Biochemist: The target is a bacterial SpoVG family protein, and the binder is a 93-residue minibinder.

Target sequence: MVVKILPNDSGNPPGKLADAELHFDQEPLAGLKLIGFAVWERRGKPGRNVTFPARQYSVNGERRSFALLRPVTELTAQERLRELILAAYADHEADVAVAK

Starting binder: MSERERFRDELRAILREFDESKSKSARKIAAIFRRNARDADLDSAADGKNFIYDFVDMVPDTPDGNLFRAKMQRFMKEAGNNPEAYLALQDLD

What is the site like?

Structural biologist: It combines arginine-rich strands and loops, including target Arg42, Arg64 and Arg70, with a helical stretch bearing Leu75, Thr76 and Glu79. All structures and outcomes here are computed, not measured. Each trial modifies the best binder so far, the template.

Biochemist: Would you expect alanine in place of Tyr53, with glutamate in place of Pro60, to destabilise the complex?

Structural biologist: Yes, it is likely destabilised. In the template, Tyr53 lies against target Arg64 and hydrogen-bonds to it, while Pro60 rests on target Thr73 and Leu75. The variant cannot be placed reliably, and neither substitution can be singled out.

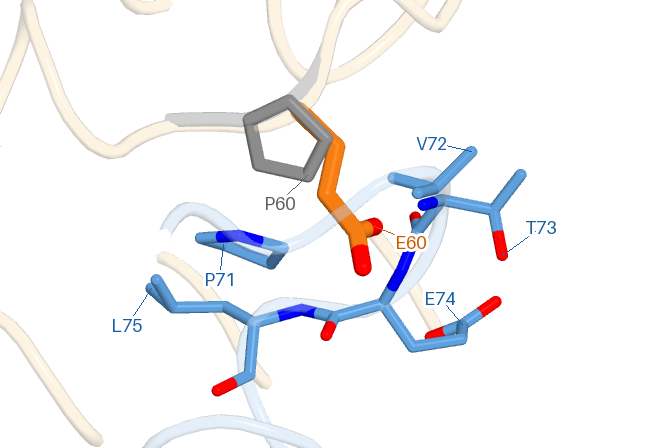
Glutamate (orange) in place of Pro60 (gray), overlaid on the template's pose, with target Pro71 to Leu75 in blue. Each close-up shows one of several predicted models, with close polar atoms joined by dashes; the text follows the consensus of the predictions, so the two can differ.

Biochemist: What do histidine in place of Ser25 and glutamine in place of Asp39 do to affinity?

Structural biologist: They reduce predicted affinity. Both sit in helix 2, where Ser25 only grazes target Glu74, but Asp39 forms a salt bridge with target Arg42. Losing that charge may matter, though no dependable pose emerges.

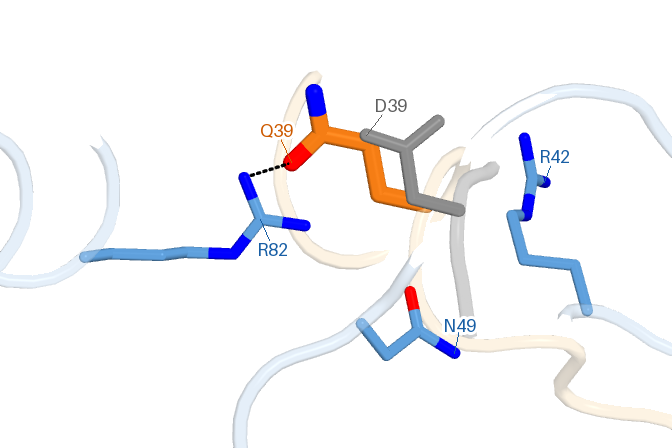
Glutamine in place of Asp39, with target Arg42, Asn49 and Arg82.

Biochemist: What's aspartate in place of Lys28 likely to do to binding?

Structural biologist: Likely enhance it, so this becomes the template. Either helix 2 residue touches target Thr76, and some hydrogen bonds disappear elsewhere, so contacts don't explain the gain. Negative charge may better suit this arginine-rich site.

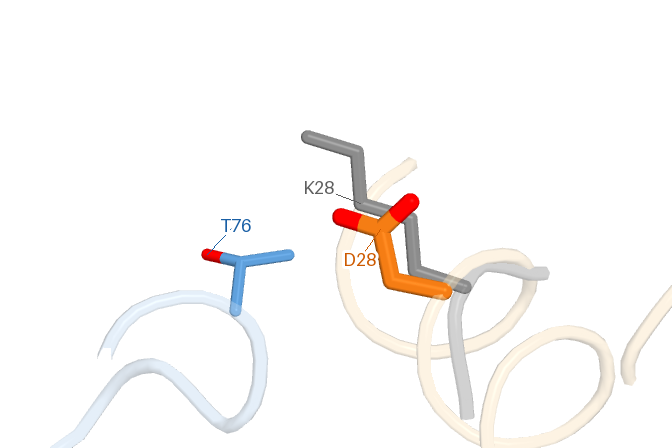
Aspartate in place of Lys28, with target Thr76.

Biochemist: Does phenylalanine in place of Asp39, with methionine in place of Lys49, impair binding?

Structural biologist: Yes, predicted binding is severely impaired, and the pose is uncertain. Asp39 pairs with target Arg42, and Lys49, in helix 3, with target Glu62. Neither uncharged replacement can make such a salt bridge.

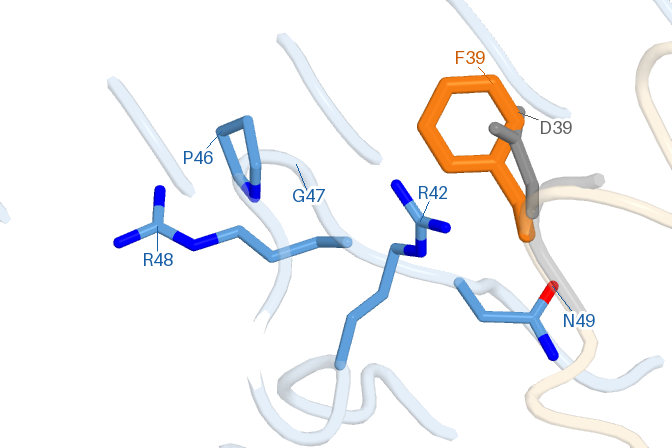
Phenylalanine in place of Asp39, with target Arg42, Gly47 and Asn49.

Biochemist: Hypothetically, would methionine in place of Ile32 make binding worse or better?

Structural biologist: Worse, in the prediction. From helix 2, Ile32 nestles against target Leu75, Thr76 and Glu79. Methionine loses the threonine contact, and despite gains elsewhere, its flexible chain may fit less snugly than branched isoleucine.

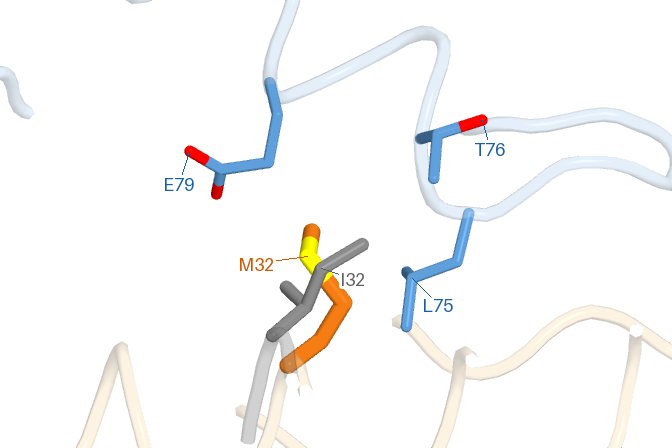
Methionine in place of Ile32, with target Leu75, Thr76 and Glu79.

Biochemist: Would you expect isoleucine in place of Pro60 to destabilise the complex?

Structural biologist: Yes, likely by a large margin. In this template, the proline lies along target Pro71, Val72 and Thr73. Isoleucine gives no trustworthy pose, perhaps because the binder's loop needs proline's rigid ring.

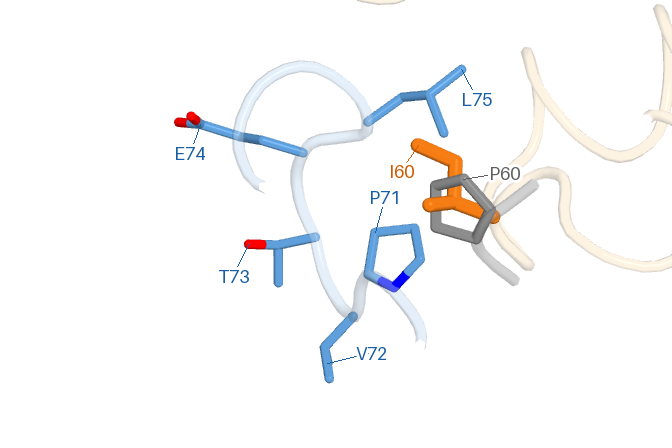
Isoleucine in place of Pro60, with target Pro71 to Leu75.

Biochemist: What does phenylalanine in place of Asp57 do to affinity?

Structural biologist: It reduces modelled affinity. This helix 3 position keeps its backbone hydrogen bond to target Arg70, but trades the salt bridge for packing against that arginine and target Phe66. The charge pair seems more valuable.

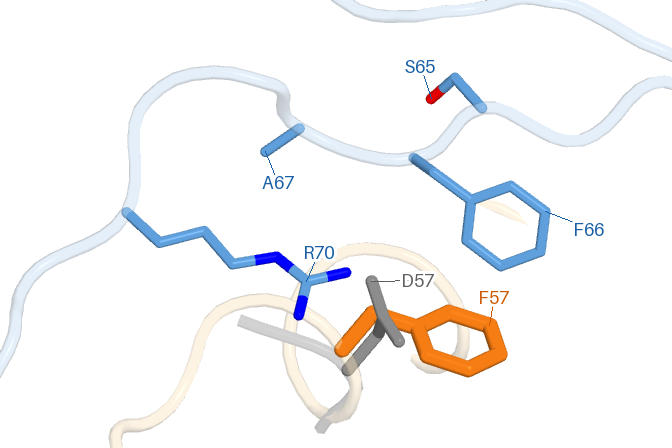
Phenylalanine in place of Asp57, with target Phe66 and Arg70.

Biochemist: What are glutamine in place of Arg35 and glycine in place of Met58 likely to do to binding?

Structural biologist: Likely diminish it. Arg35 pairs with target Glu79, and Met58 leans on target Pro71 and Gln78. Glutamine lacks the charge, while glycine lacks a side chain and may loosen helix 3. This trial yields no reliable pose, and either could be responsible.

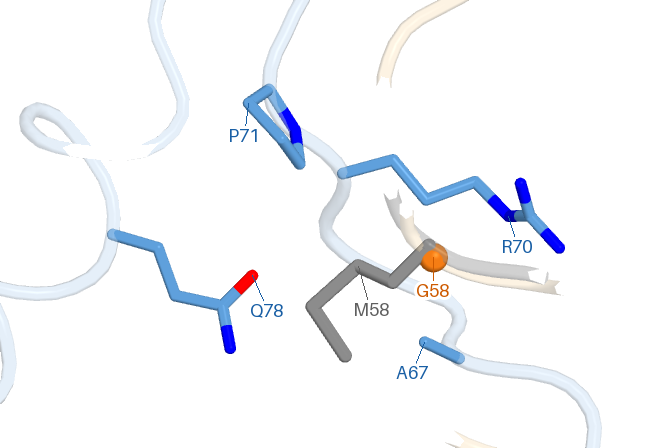
Glycine in place of Met58, with target Arg70, Pro71 and Gln78.

Biochemist: Does arginine in place of Asn36, with glutamate in place of Asp54, impair binding?

Structural biologist: No, predicted binding improves, and both join the template. In helix 2, Asn36's hydrogen bond to target Glu79 becomes a salt bridge, and the arginine also hydrogen-bonds to target Gln78, despite approaching positive target Arg82. In helix 3, Glu54 keeps a hydrogen bond to target Ser65 and adds packing there. Either substitution could help.

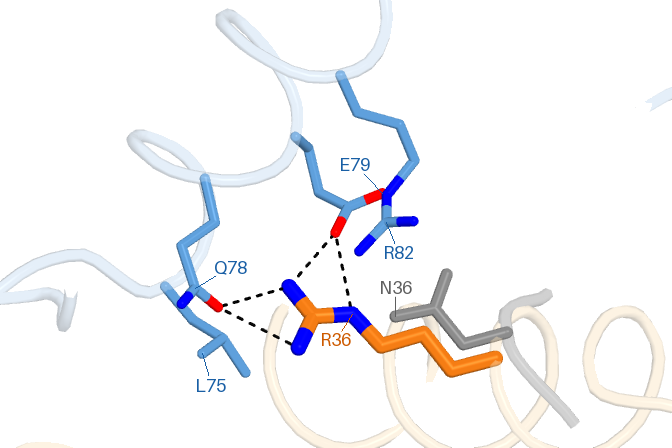
Arginine in place of Asn36, with target Gln78, Glu79 and Arg82.

Biochemist: Would arginine in place of Asn50 make binding worse or better?

Structural biologist: Better, as modelled, so it is carried forward. Asn50, in helix 3, touches target Arg64 and hydrogen-bonds to the backbone of target Ser65. Arginine gives up that bond and nears target Arg63, which looks unfavourable. However, binder Glu54 shifts its hydrogen bond to that backbone and meets target Arg64, which may compensate.

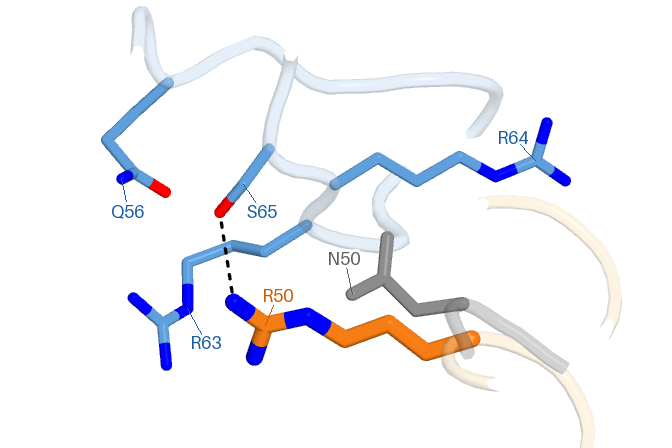
Arginine in place of Asn50, with target Arg63, Arg64 and Ser65.

Biochemist: Would you expect leucine in place of Asp39, with tryptophan in place of Tyr86, to destabilise the complex?

Structural biologist: No, it is likely stabilised, and the template takes both. Position 39 exchanges its salt bridge with target Arg42 for packing against target Gly47 and Asn49. Position 86, in helix 5, makes no lasting target contact either way. Leucine is the more obvious explanation, but this trial doesn't separate them.

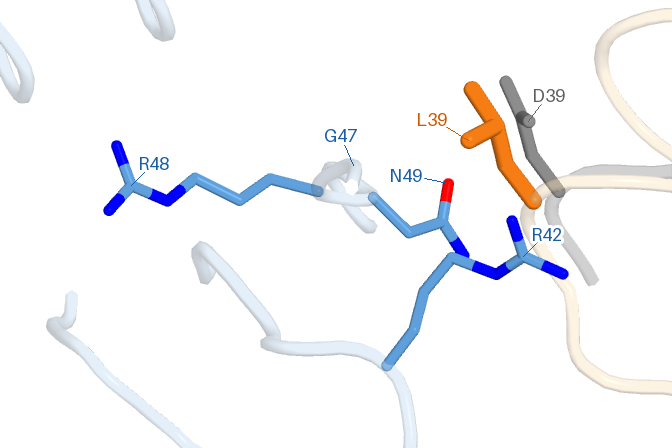
Leucine in place of Asp39, with target Arg42, Gly47 and Asn49.

Biochemist: What does proline in place of Lys22 do to affinity?

Structural biologist: It leaves predicted affinity about the same, and the template keeps lysine. Neither residue engages the target consistently from this loop.

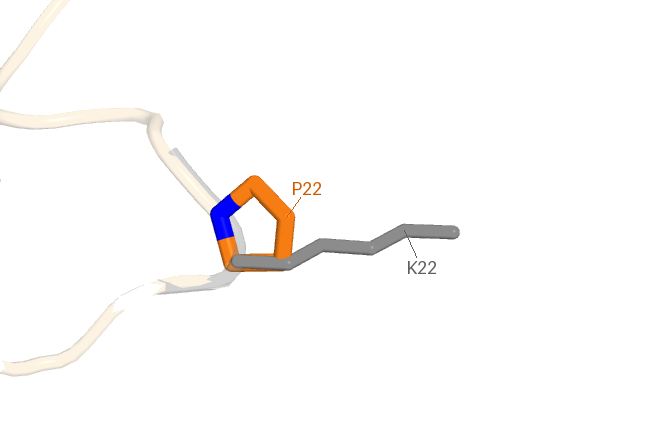
Proline in place of Lys22, with no target residue near enough to draw.

Biochemist: What are glutamate in place of Arg50 and tryptophan in place of Met58 likely to do to binding?

Structural biologist: Likely diminish it greatly. Glu50 gains a salt bridge with target Arg63, while Trp58 leaves target Arg70, reaches target Leu75 and hydrogen-bonds to target Gln78. But binder Asp28 and Ile32 lose target Thr76, and binder Glu54 loses target Arg64. The attractive local contacts may come at the expense of overall fit.

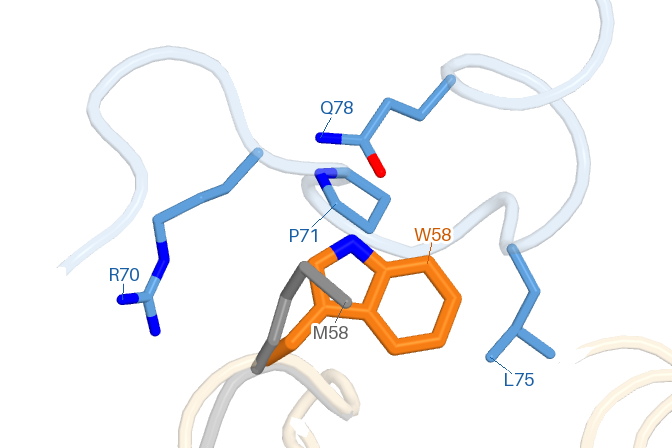
Tryptophan in place of Met58, with target Arg70, Pro71, Leu75 and Gln78.

Biochemist: Does lysine in place of Pro60 impair binding?

Structural biologist: Yes, computed binding falls sharply. The proline sits against target Pro71 and Thr73, whereas the variant has no convincing placement. Again, the loop may depend on proline's shape.

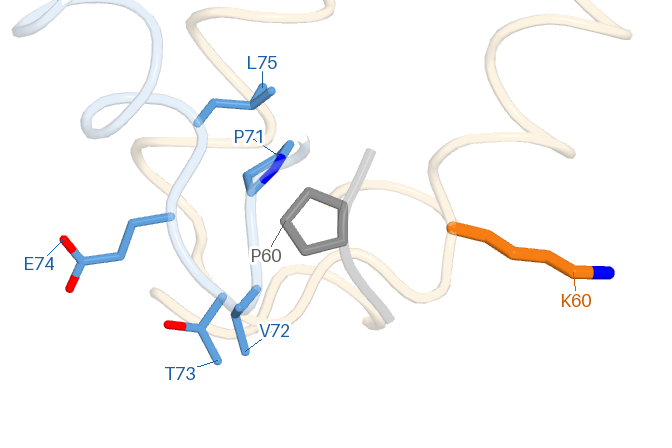
Lysine in place of Pro60, overlaid on the template's pose, with target Pro71 to Leu75.

Biochemist: Hypothetically, would histidine in place of Leu39 make binding worse or better?

Structural biologist: Worse, by prediction. Histidine touches target Arg42 and makes backbone hydrogen bonds with it and target Asn49, but leucine's packing against target Gly47 and Asn49 disappears. That packing appears to be worth more.

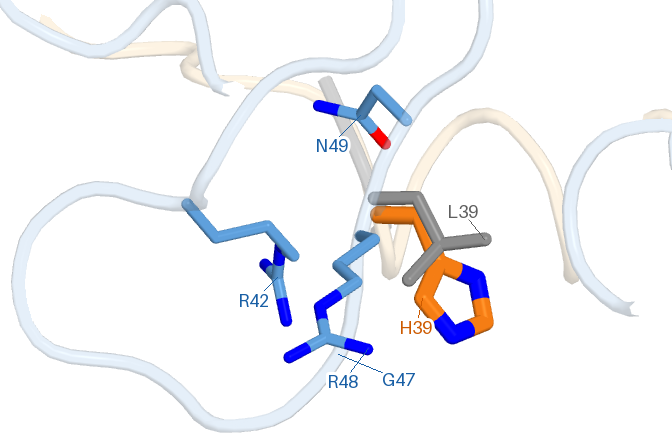
Histidine in place of Leu39, with target Arg42, Gly47 and Asn49.

Biochemist: Would you expect leucine in place of Ile32, with glutamine in place of Asp41, to destabilise the complex?

Structural biologist: Yes, it is likely much less stable. Leu32 keeps isoleucine's partners, but Gln41, in a loop, loses the salt bridge to target Arg42. Binder Leu39 and Glu54 also lose some packing. The missing charge is a plausible cause, though leucine may contribute.

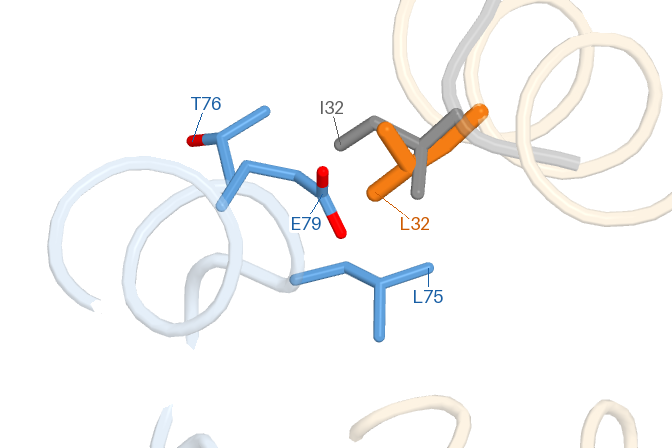
Leucine in place of Ile32, with target Leu75, Thr76 and Glu79.

Biochemist: What do aspartate in place of Leu39 and asparagine in place of Glu54 do to affinity?

Structural biologist: They reduce expected affinity. Asp39 regains the salt bridge to target Arg42 but leaves target Gly47 and Asn49. Asn54 hydrogen-bonds to target Ser65 without glutamate's packing there or against target Arg64. Lost packing at either position may explain it.

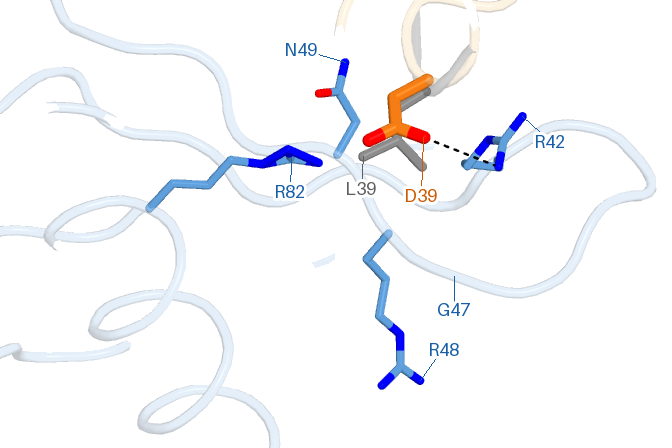
Aspartate in place of Leu39, with target Arg42, Gly47 and Asn49.

Biochemist: Which design is best overall?

Structural biologist: The template carrying Asp28, Arg36, Leu39, Arg50, Glu54 and Trp86. It is predicted to bind far better than the starting binder, with a confidently modelled interface.

Final binder: MSERERFRDELRAILREFDESKSKSARDIAAIFRRRARLADLDSAADGKRFIYEFVDMVPDTPDGNLFRAKMQRFMKEAGNNPEAWLALQDLD

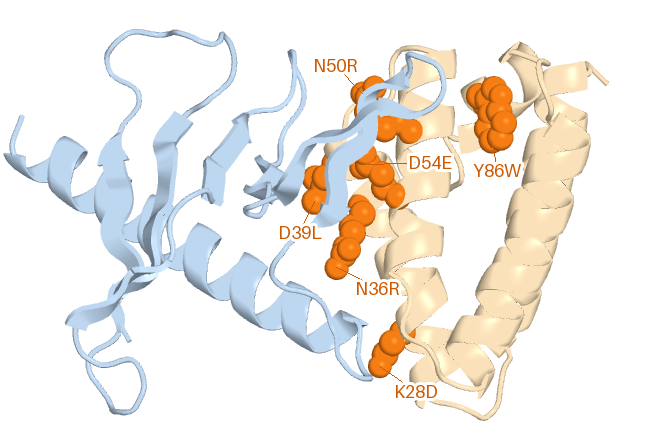
The final complex, with the target pale blue, the binder pale orange and side chains that differ from the start as orange spheres.

Biochemist: So what does this target want from a binder?

Structural biologist: The predictions favour charge pairing combined with close packing. On helix 2, they favour branched Ile32 against target Leu75 and Thr76, arginines at 35 and 36 facing target Glu79, and nonpolar Leu39 against target Gly47 and Asn49. Aspartate is preferred to lysine at 28, and the loop after the helix offers acidic Asp41 to target Arg42.

On helix 3, they favour long side chains, Arg50 and Glu54, along the target's Arg64 strand, acidic Asp57 opposite target Arg70, and Met58 against target Pro71, followed by rigid Pro60 in the loop. Support for binder positions 35, 36, 41, 54 and 58 comes only from paired substitutions.

The predictions argue against replacing Pro60, or putting methionine at 32, histidine at 39 or phenylalanine at 57. They also caution against judging a substitution by a new salt bridge when packing is lost elsewhere.